# A helical minibinder against a YhgA-like domain

The target, from a putative transposase of Eubacteriales (a YhgA-like domain-containing protein), had the sequence: MLFEVHYFQNIHWFQTDLQQVCGFLQRTNDKTALREYVKANEEVFSKLEEDTFDLLTVMSGIRAMKLIKRDVETVGGEFDMCKAFDDMMRDSKQEGIREGRREGERKTEERMNELIQKLVYAGRINDLLQASNNKKYRKKLMAELGIA

The starting design, a minibinder of 76 residues, had the sequence: SDLEELLEKAIKKLEKLPEIFTQEEIDAVWKYFKRIFKRLGDPEKALKIFLDIMENLKDPKEIIEEFKKIDEKLKQ

Folding the sequences together gives this model.
């Protein structure tokens, strides 16, 4: 009985992609481990036939895979799951950069509003006018007034 | 979830195929399952069918014939 052999050595008992498909399905609950597994088995996952790609997409629960399917189709009509994960990582990174930019802009607006309120309350209208046109002066006032 | 539990059970059955099935028989099971999965469009139903067959039949030829029958029935 060769019960354990086909899991260790890529033997001829598993001459289809089924071993790698099972490995994929075992990792669907850990998207980081799943991505690493796909990358480590690029020789299989970079050229999946359509029915296999569709099955793995559904079983993974990663809805974004459906949206990018046509973008990862190769010339031979196969589908590159490695590229799919790379593209999704790139898209997620770009969305995170946009959210960080929006948050930075929001924080800057809040700091400016606090500056305006403090200068008006103190009757410092000349400082308010100068701060509107001079970023360096604005920063000096913010530091003076303890505006984070 | 129900789907997650079904998937775990199906993986355990898939891992044991080489113990009993020849490579040709594994290829046949895989081929028909993918076709059934595509025709149903419902992963939960597809996994339940897979598990029902694998739990109630032991002979690879009978298992493959049952998958083939379901594929043909769903073709209509």
């Amino acid at each position: 009985m060769l019960f354990e052999v086909h899991y260790f050595q890529n033997i001829h008992w598993f001459q289809t992609d089924l071993q790698q498909v099972c490995g994929f399905l075992q990792r669907t609950n850990d998207k980081t481990a799943l991505r690493e597994y796909v990358k480590a088995n690029e020789e299989v996952f970079s050229k999946l036939e359509e029915d296999t790609f569709d099955l793995l997409t559904v079983m993974s629960g990663i809805r974004a895979m459906k949206l990018i399917k046509r973008d990862v189709e190769t010339v031979g009509g196969e589908f590159d799951m490695c590229k799919a994960f790379d593209d999704m990582m790139r898209d997620s990174k770009q969305e995170g950069i946009r959210e960080g930019r929006r948050e930075g802009e929001r924080k800057t607006e809040e700091r400016m509003n606090e500056l305006i309120q403090k200068l008006v309350y103190a009757g410092r209208i000349n400082d308010l006018l100068q701060a509107s046109n001079n970023k360096k002066y604005r920063k000096k006032l913010m530091a003076e007034l303890g505006i984070a | 979830s129900d789907l997650e539990e079904l998937l775990e059970k199906a993986i355990k059955k898939l891992e044991k195929l080489p113990e009993i099935f020849t490579q040709e028989e594994i290829d046949a099971v895989w081929k028909y399952f993918k076709r059934i999965f595509k025709r149903l469009g419902d992963p939960e139903k597809a996994l339940k069918i897979f598990l029902d067959i694998m739990e109630n039949l032991k002979d690879p030829k009978e298992i493959i014939e049952e998958f083939k029958k379901i594929d043909e029935k769903l073709k209509q």

The site lay mainly on two helical stretches of the target. One presented Leu18, Val21, Cys22 and Leu25, flanked by Asp17 and Gln26. The other presented Leu55, Val58 and Met59 beside a polar, largely acidic patch of Glu49, Asp51, Thr52 and Asp54. The binder laid its first helix along the former stretch and its second chiefly along the latter, with its third helix reaching Val58 and Met59.

All structures and binding effects described here were computed and, however plausible, remain unmeasured predictions. Each mutant was built on the current lead, initially the starting design, and compared with it. Mutations always refer to the binder.

## The central helix and the interface margin

The Phe33→Tyr mutant, altered in the second helix, was neither favored nor disfavored by the calculation. Tyrosine rested against target Leu55 as phenylalanine had. Elsewhere, binder Leu7 gained contact with target Met59 while binder Leu47 lost it, and binder Ile11 and Glu15 let go of target Leu25 and Gln26, respectively. The added hydroxyl brought no net advantage, and the starting design remained the lead.

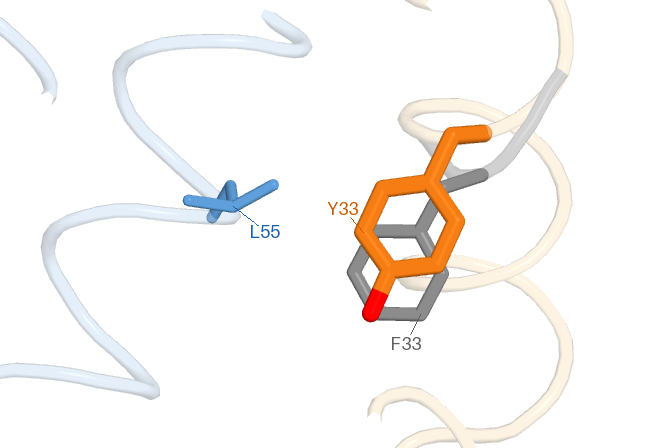
Phe33→Tyr beside target Leu55, with the old side chain in gray, the new one in orange and target residues in blue. Throughout, dashed lines are the polar contacts of just the one model drawn; a bond that most other predictions lack is treated as absent in the text.

Glu19→Gln, in the first helix, left predicted binding essentially unchanged. Neither side chain made lasting contact with the target, which probably explains why removing the charge mattered so little. Binder Ile11 came to touch target Cys22, and binder Glu15 target Trp13, but the mutation was not kept.

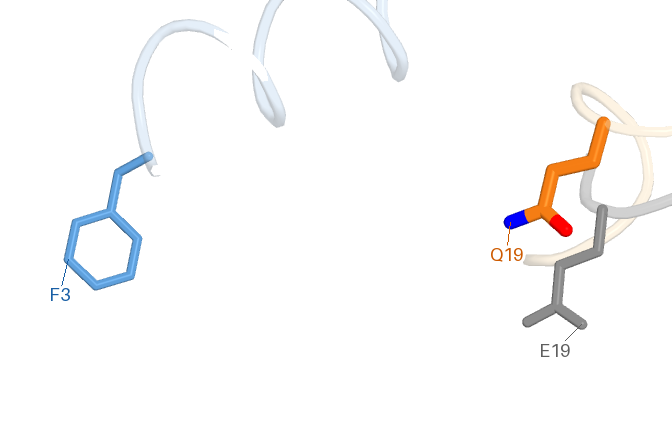
Glu19→Gln, shown with target Phe3.

Lys34→Asp was strongly disfavored by the calculation. From the second helix, the lysine had formed a salt bridge with target Glu49, lain against Asp51 and hydrogen-bonded to Thr52. The mutant could not be placed reliably on the target. A short, negative side chain would be expected both to forfeit these interactions and to repel the acidic patch.

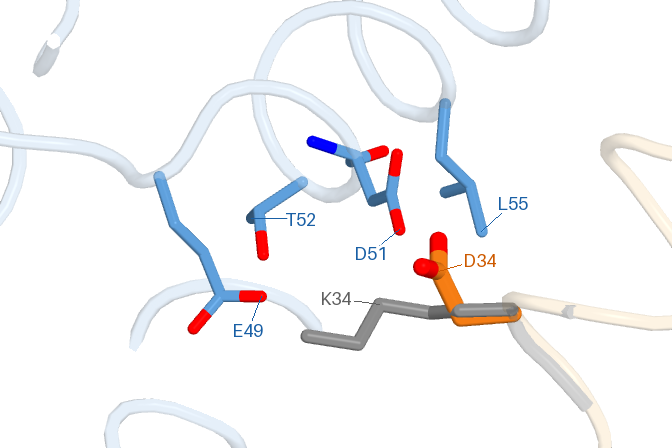
Lys34→Asp laid onto the earlier design's pose, with target Glu49, Asp51, Thr52 and Leu55.

## Around target Met59

The mutant combining Leu3→Phe and Phe67→Met was a better predicted binder and became the current lead. Leu3, at the start of the first helix, had made no persistent contact, whereas the larger phenylalanine reached target Met59. Position 67, in the fourth helix, stayed off the target before and after, and binder Gln23 gained contact with target His12. An aromatic ring against methionine is a favorable pairing and a plausible source of the gain, but the mutations were never separated, so neither could be credited alone.

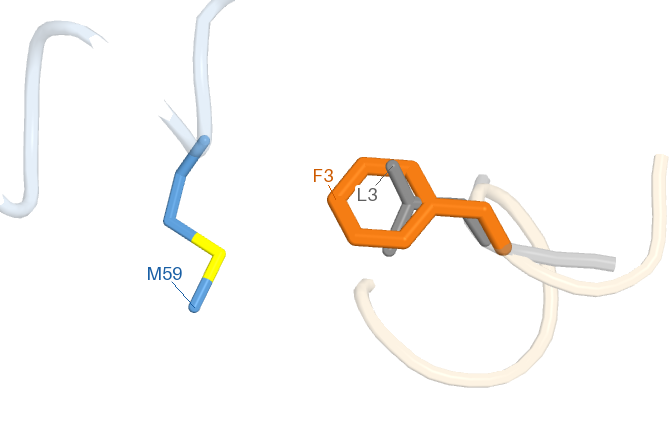
Leu3→Phe beside target Met59.

Phe37→His gave a far poorer predicted binder. The phenylalanine, on the second helix, had covered target Leu55, Val58 and Met59, and with histidine the calculation found no dependable arrangement of the complex. The smaller, polar ring was presumably ill suited to this hydrophobic surface, which offered its nitrogens little opportunity for hydrogen bonding.

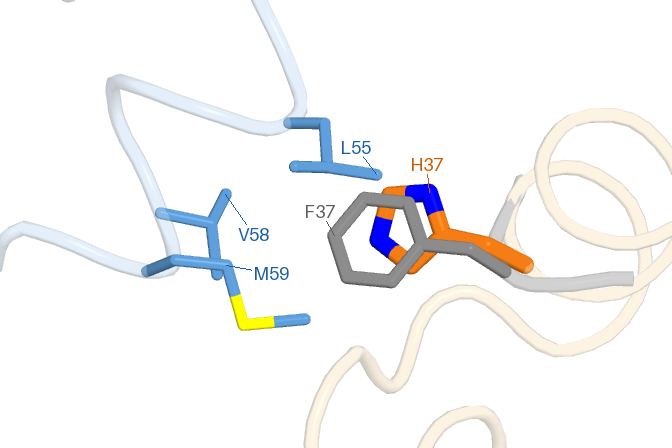
Phe37→His laid onto the earlier design's pose, with target Leu55, Val58 and Met59.

## The rim and the flanks of target Leu55

The calculation disfavored Pro18→Tyr, in the first helix. Both residues touched target Trp13, but in the mutant binder Ile11 lost target Leu25, and binder Glu15 lost its contact with target Cys22 and its hydrogen bond to Gln26. Exchanging a compact, backbone-constraining proline for a bulky ring may have unsettled the seating of this helix.

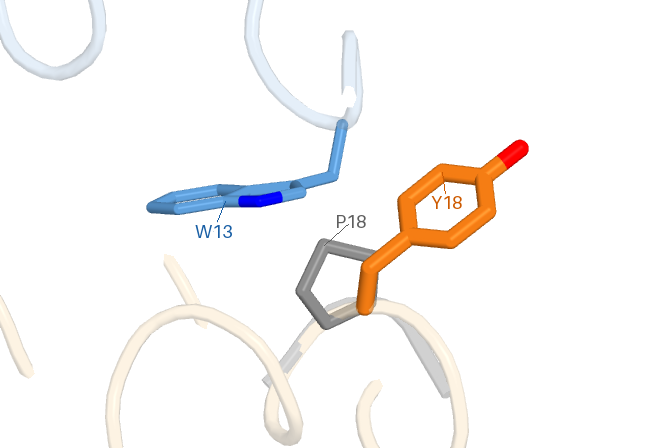
Pro18→Tyr near target Trp13, with the old binder laid onto the new pose.

Together, Gln23→Asn and Phe33→Trp made a poorer predicted binder. Both lay in the second helix. The shorter asparagine no longer reached target His12, while the tryptophan retained Leu55 and extended to Leu25. Binder Lys34 gained contact with target Leu55 and binder Lys38 a salt bridge to Asp54, but binder Phe37 lost Val58 and binder Glu15 lost Cys22. The larger ring may have displaced its neighbors, although the penalty could not be assigned to either mutation.

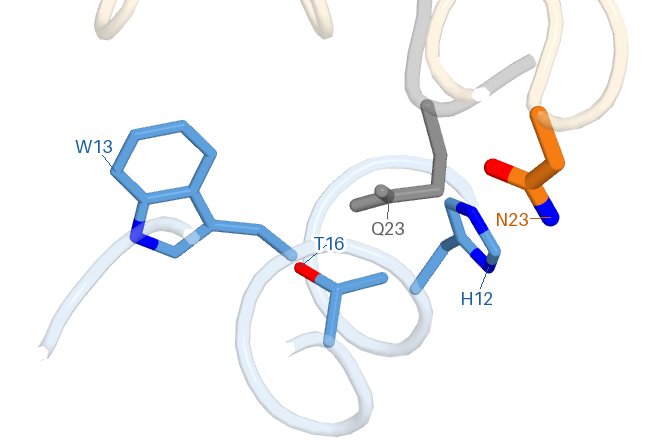
Gln23→Asn, shown with target His12, Trp13 and Thr16.

With Lys38→Arg, predicted binding stayed about level. Arginine preserved this second-helix position's salt bridge to target Asp51, suggesting that either long, positive side chain could serve. A hydrogen bond from binder Trp30 to target Asp17 disappeared without evident net cost. The current lead kept its lysine.

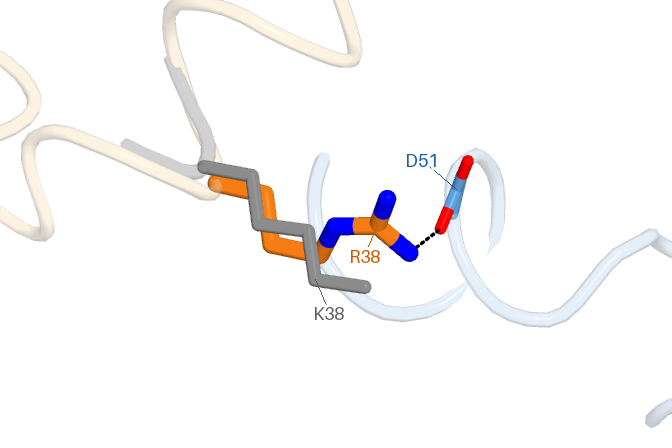
Lys38→Arg beside target Asp51.

Phe33→Ile was disfavored by the calculation. Isoleucine failed to maintain the phenylalanine's contact with target Leu55, and binder Glu15, Gln23 and Phe37 lost target Cys22, His12 and Val58, respectively. Hydrophobicity alone seemed insufficient here, perhaps because the short, branched side chain lacked the reach of the ring.

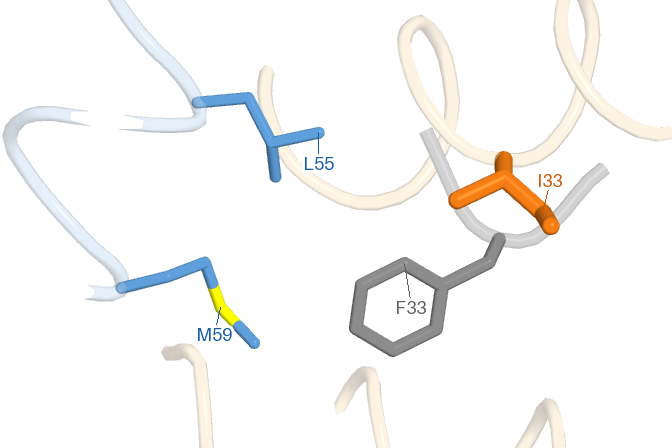
Phe33→Ile, shown with target Leu55 and Met59.

## The first helix along target Leu18 and Cys22

Leu17→Phe made no appreciable difference to the calculation and was not retained. The leucine had only grazed target Leu18, and the phenylalanine found no stable partner, as might be expected of a peripheral position. Binder Ile11 lost target Leu25, and binder Leu14 and Glu15 lost Cys22, so not every vanished contact along this helix carried a computed penalty.

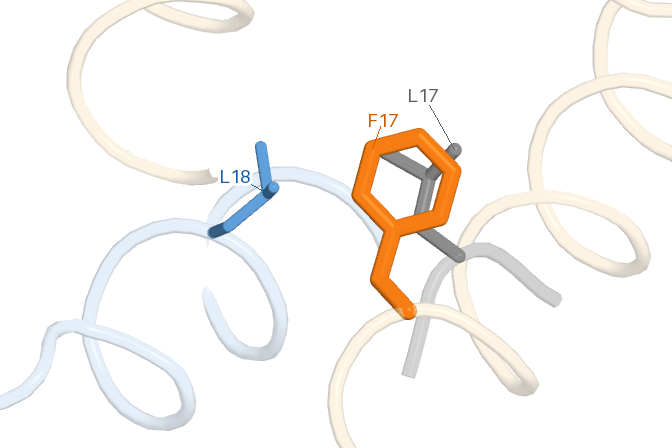
Leu17→Phe near target Leu18.

Leu14→Met was favored by the calculation, and this mutant became the current lead. Leucine had touched target Leu18 and Cys22, whereas methionine held only Cys22, which binder Glu15 no longer contacted. The contacts did not explain the improvement. One possibility is that a flexible, unbranched side chain fitted more comfortably against the target helix.

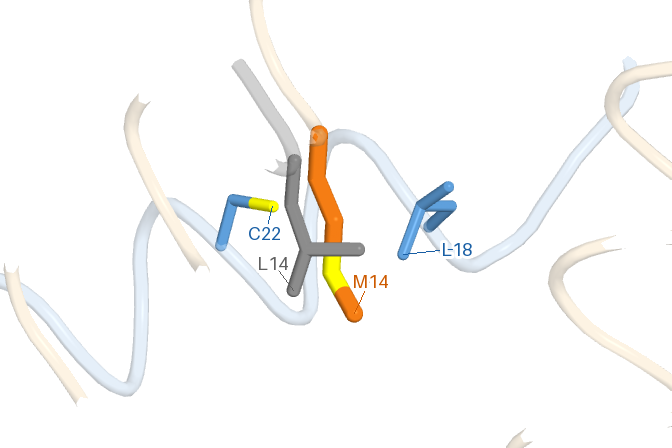
Leu14→Met beside target Leu18 and Cys22.

Pairing Leu7→Gly with Leu17→Met produced a poorer predicted binder. Glycine gave up the leucine's slight contact with target Leu25 and Met59, and position 17 exchanged its marginal hold on Leu18 for contact with Trp13. The binder also shifted on the target. Its Phe3 met target Leu2, and its Met14 touched target Phe8 and made a backbone hydrogen bond to Trp13, while its Ile11 lost Cys22, Leu25 and Gln26. Glycine tends to destabilize helices and may have loosened this one, but its effect was not isolated.

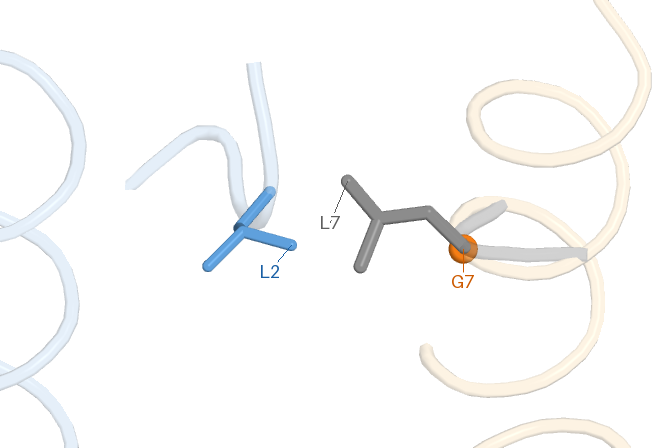
Leu7→Gly, shown with target Leu2 and with the old binder laid onto the new pose.

## The aromatic face of the second helix

The Trp30→Asn mutant was a much poorer predicted binder. Tryptophan had spanned both target stretches, touching Leu18 and Val21 on one and Leu55 on the other. Without it, no trustworthy model of the complex emerged. A small polar amide could hardly replace the broad indole ring, and probably left the middle of the hydrophobic site unfilled.

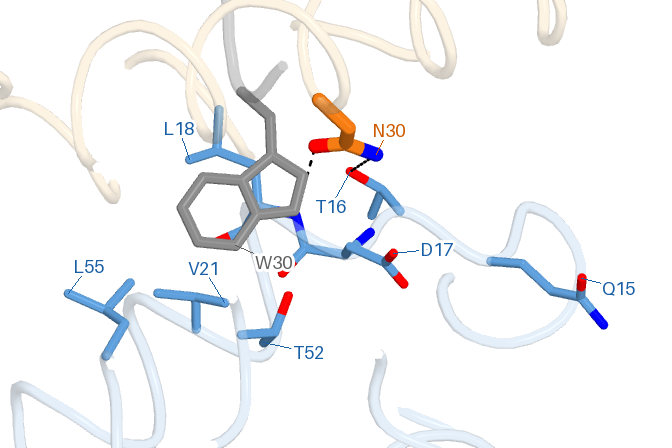
Trp30→Asn, shown with target residues including Asp17, Leu18, Val21 and Leu55.

The calculation heavily disfavored Phe37→Tyr. The ring still lay against target Leu55 and Val58, but contact with Met59 was lost, a modest change for so large a penalty. Taken with the histidine mutant, this suggested that the site tolerated polar atoms poorly, likely because burying them meant shedding water without compensation.

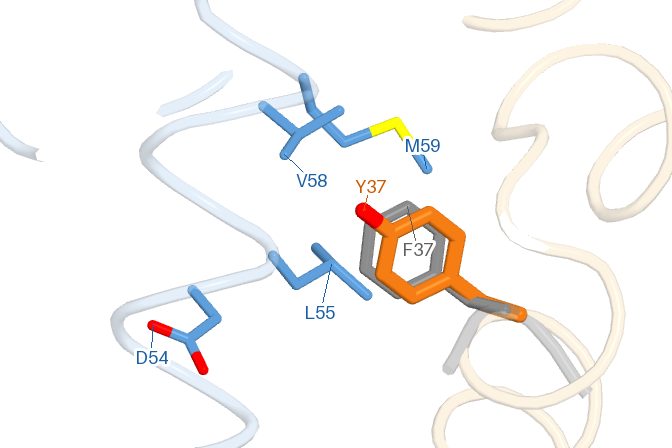
Phe37→Tyr, shown with target Asp54, Leu55, Val58 and Met59.

Phe33→Tyr, this time made in the current lead, gave a poorer predicted binder. Here phenylalanine touched target Met59 as well as Leu55, and tyrosine kept only Leu55. The same mutation had been neutral in the starting design, where there was no Met59 contact at this position to lose. Its cost therefore appeared to depend on the surrounding interface.

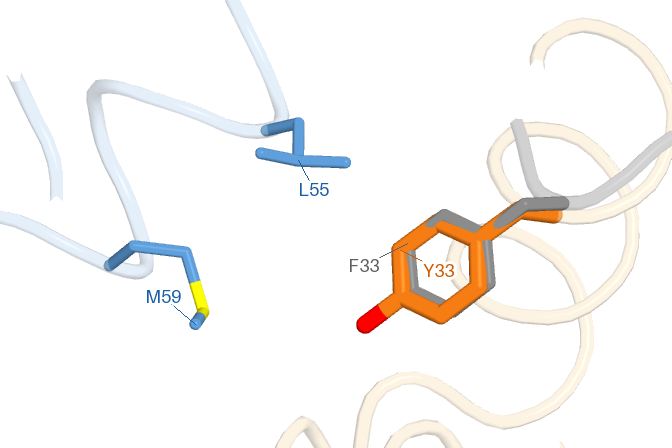
Phe33→Tyr beside target Leu55 and Met59.

## Beside target Cys22 and Gln26

The combination of Met14→Leu and Glu15→Met was disfavored by the calculation. The restored leucine touched target Leu18 as well as Cys22, while methionine at position 15 traded the glutamate's hydrogen bond to Gln26 for contact with Cys22. Binder Phe3 and Pro43 both lost target Met59. Because leucine had already proved the poorer predicted choice at position 14, the reversion might alone have accounted for the result, leaving the effect of Met15 uncertain.

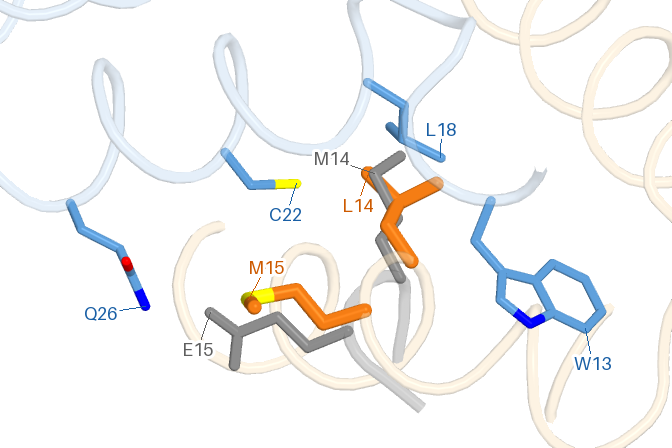
Met14→Leu and Glu15→Met, shown with target Trp13, Leu18, Cys22 and Gln26.

Glu15→Gln yielded a better predicted binder, which became the current lead. Glutamine preserved the hydrogen bond to target Gln26 and added contact with Cys22. A neutral amide can both donate and accept hydrogen bonds, and it was probably easier than a carboxylate to shelter beside the weakly polar cysteine.

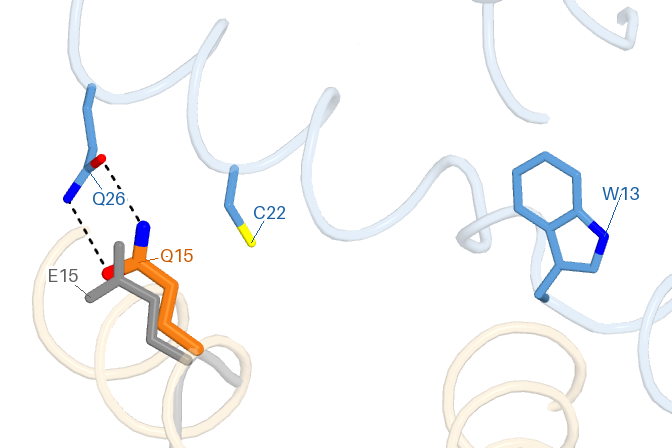
Glu15→Gln, shown with target Trp13, Cys22 and Gln26.

## The interface as a whole

The best design overall carried Leu3→Phe, Leu14→Met, Glu15→Gln and Phe67→Met. It was a far better predicted binder than the starting design, and its interface was modelled with confidence. In this model, binder Met14 touched both target Leu18 and Cys22, and binder Trp30 hydrogen-bonded to target Asp17.

Its sequence was: SDFEELLEKAIKKMQKLPEIFTQEEIDAVWKYFKRIFKRLGDPEKALKIFLDIMENLKDPKEIIEEMKKIDEKLKQ

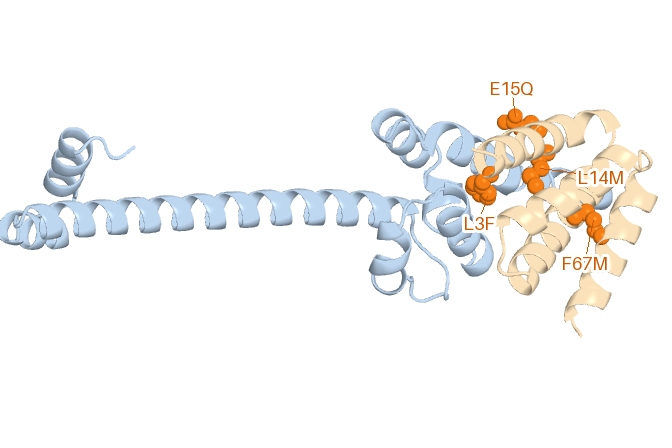
The final complex, with the target in pale blue, the binder in pale orange and the side chains that differ from the start as orange spheres.

The predictions favored a binder anchored by the aromatic face of its second helix: Trp30 across target Leu18, Val21 and Leu55, Phe37 over Leu55, Val58 and Met59, and Phe33 against Leu55 and Met59. Beside these rings, they favored long, positive side chains facing the target's acidic patch, with lysine at binder position 34 for Glu49 and either lysine or arginine at 38 for Asp51.

Along the first helix, the calculation preferred methionine at 14 and glutamine at 15, joining binder Ile11 around target Cys22 and Gln26. Binder Phe3, favored in combination with Met67, joined Pro43 and Leu47 around target Met59. Positions 17 and 19 appeared indifferent to the single mutations tried.

The predictions argued most strongly against a small polar residue at binder position 30, a negative charge at 34 and polar rings at 37. They also weighed against isoleucine or tyrosine in place of Phe33, tyrosine in place of Pro18 and, more tentatively, glycine within the first helix.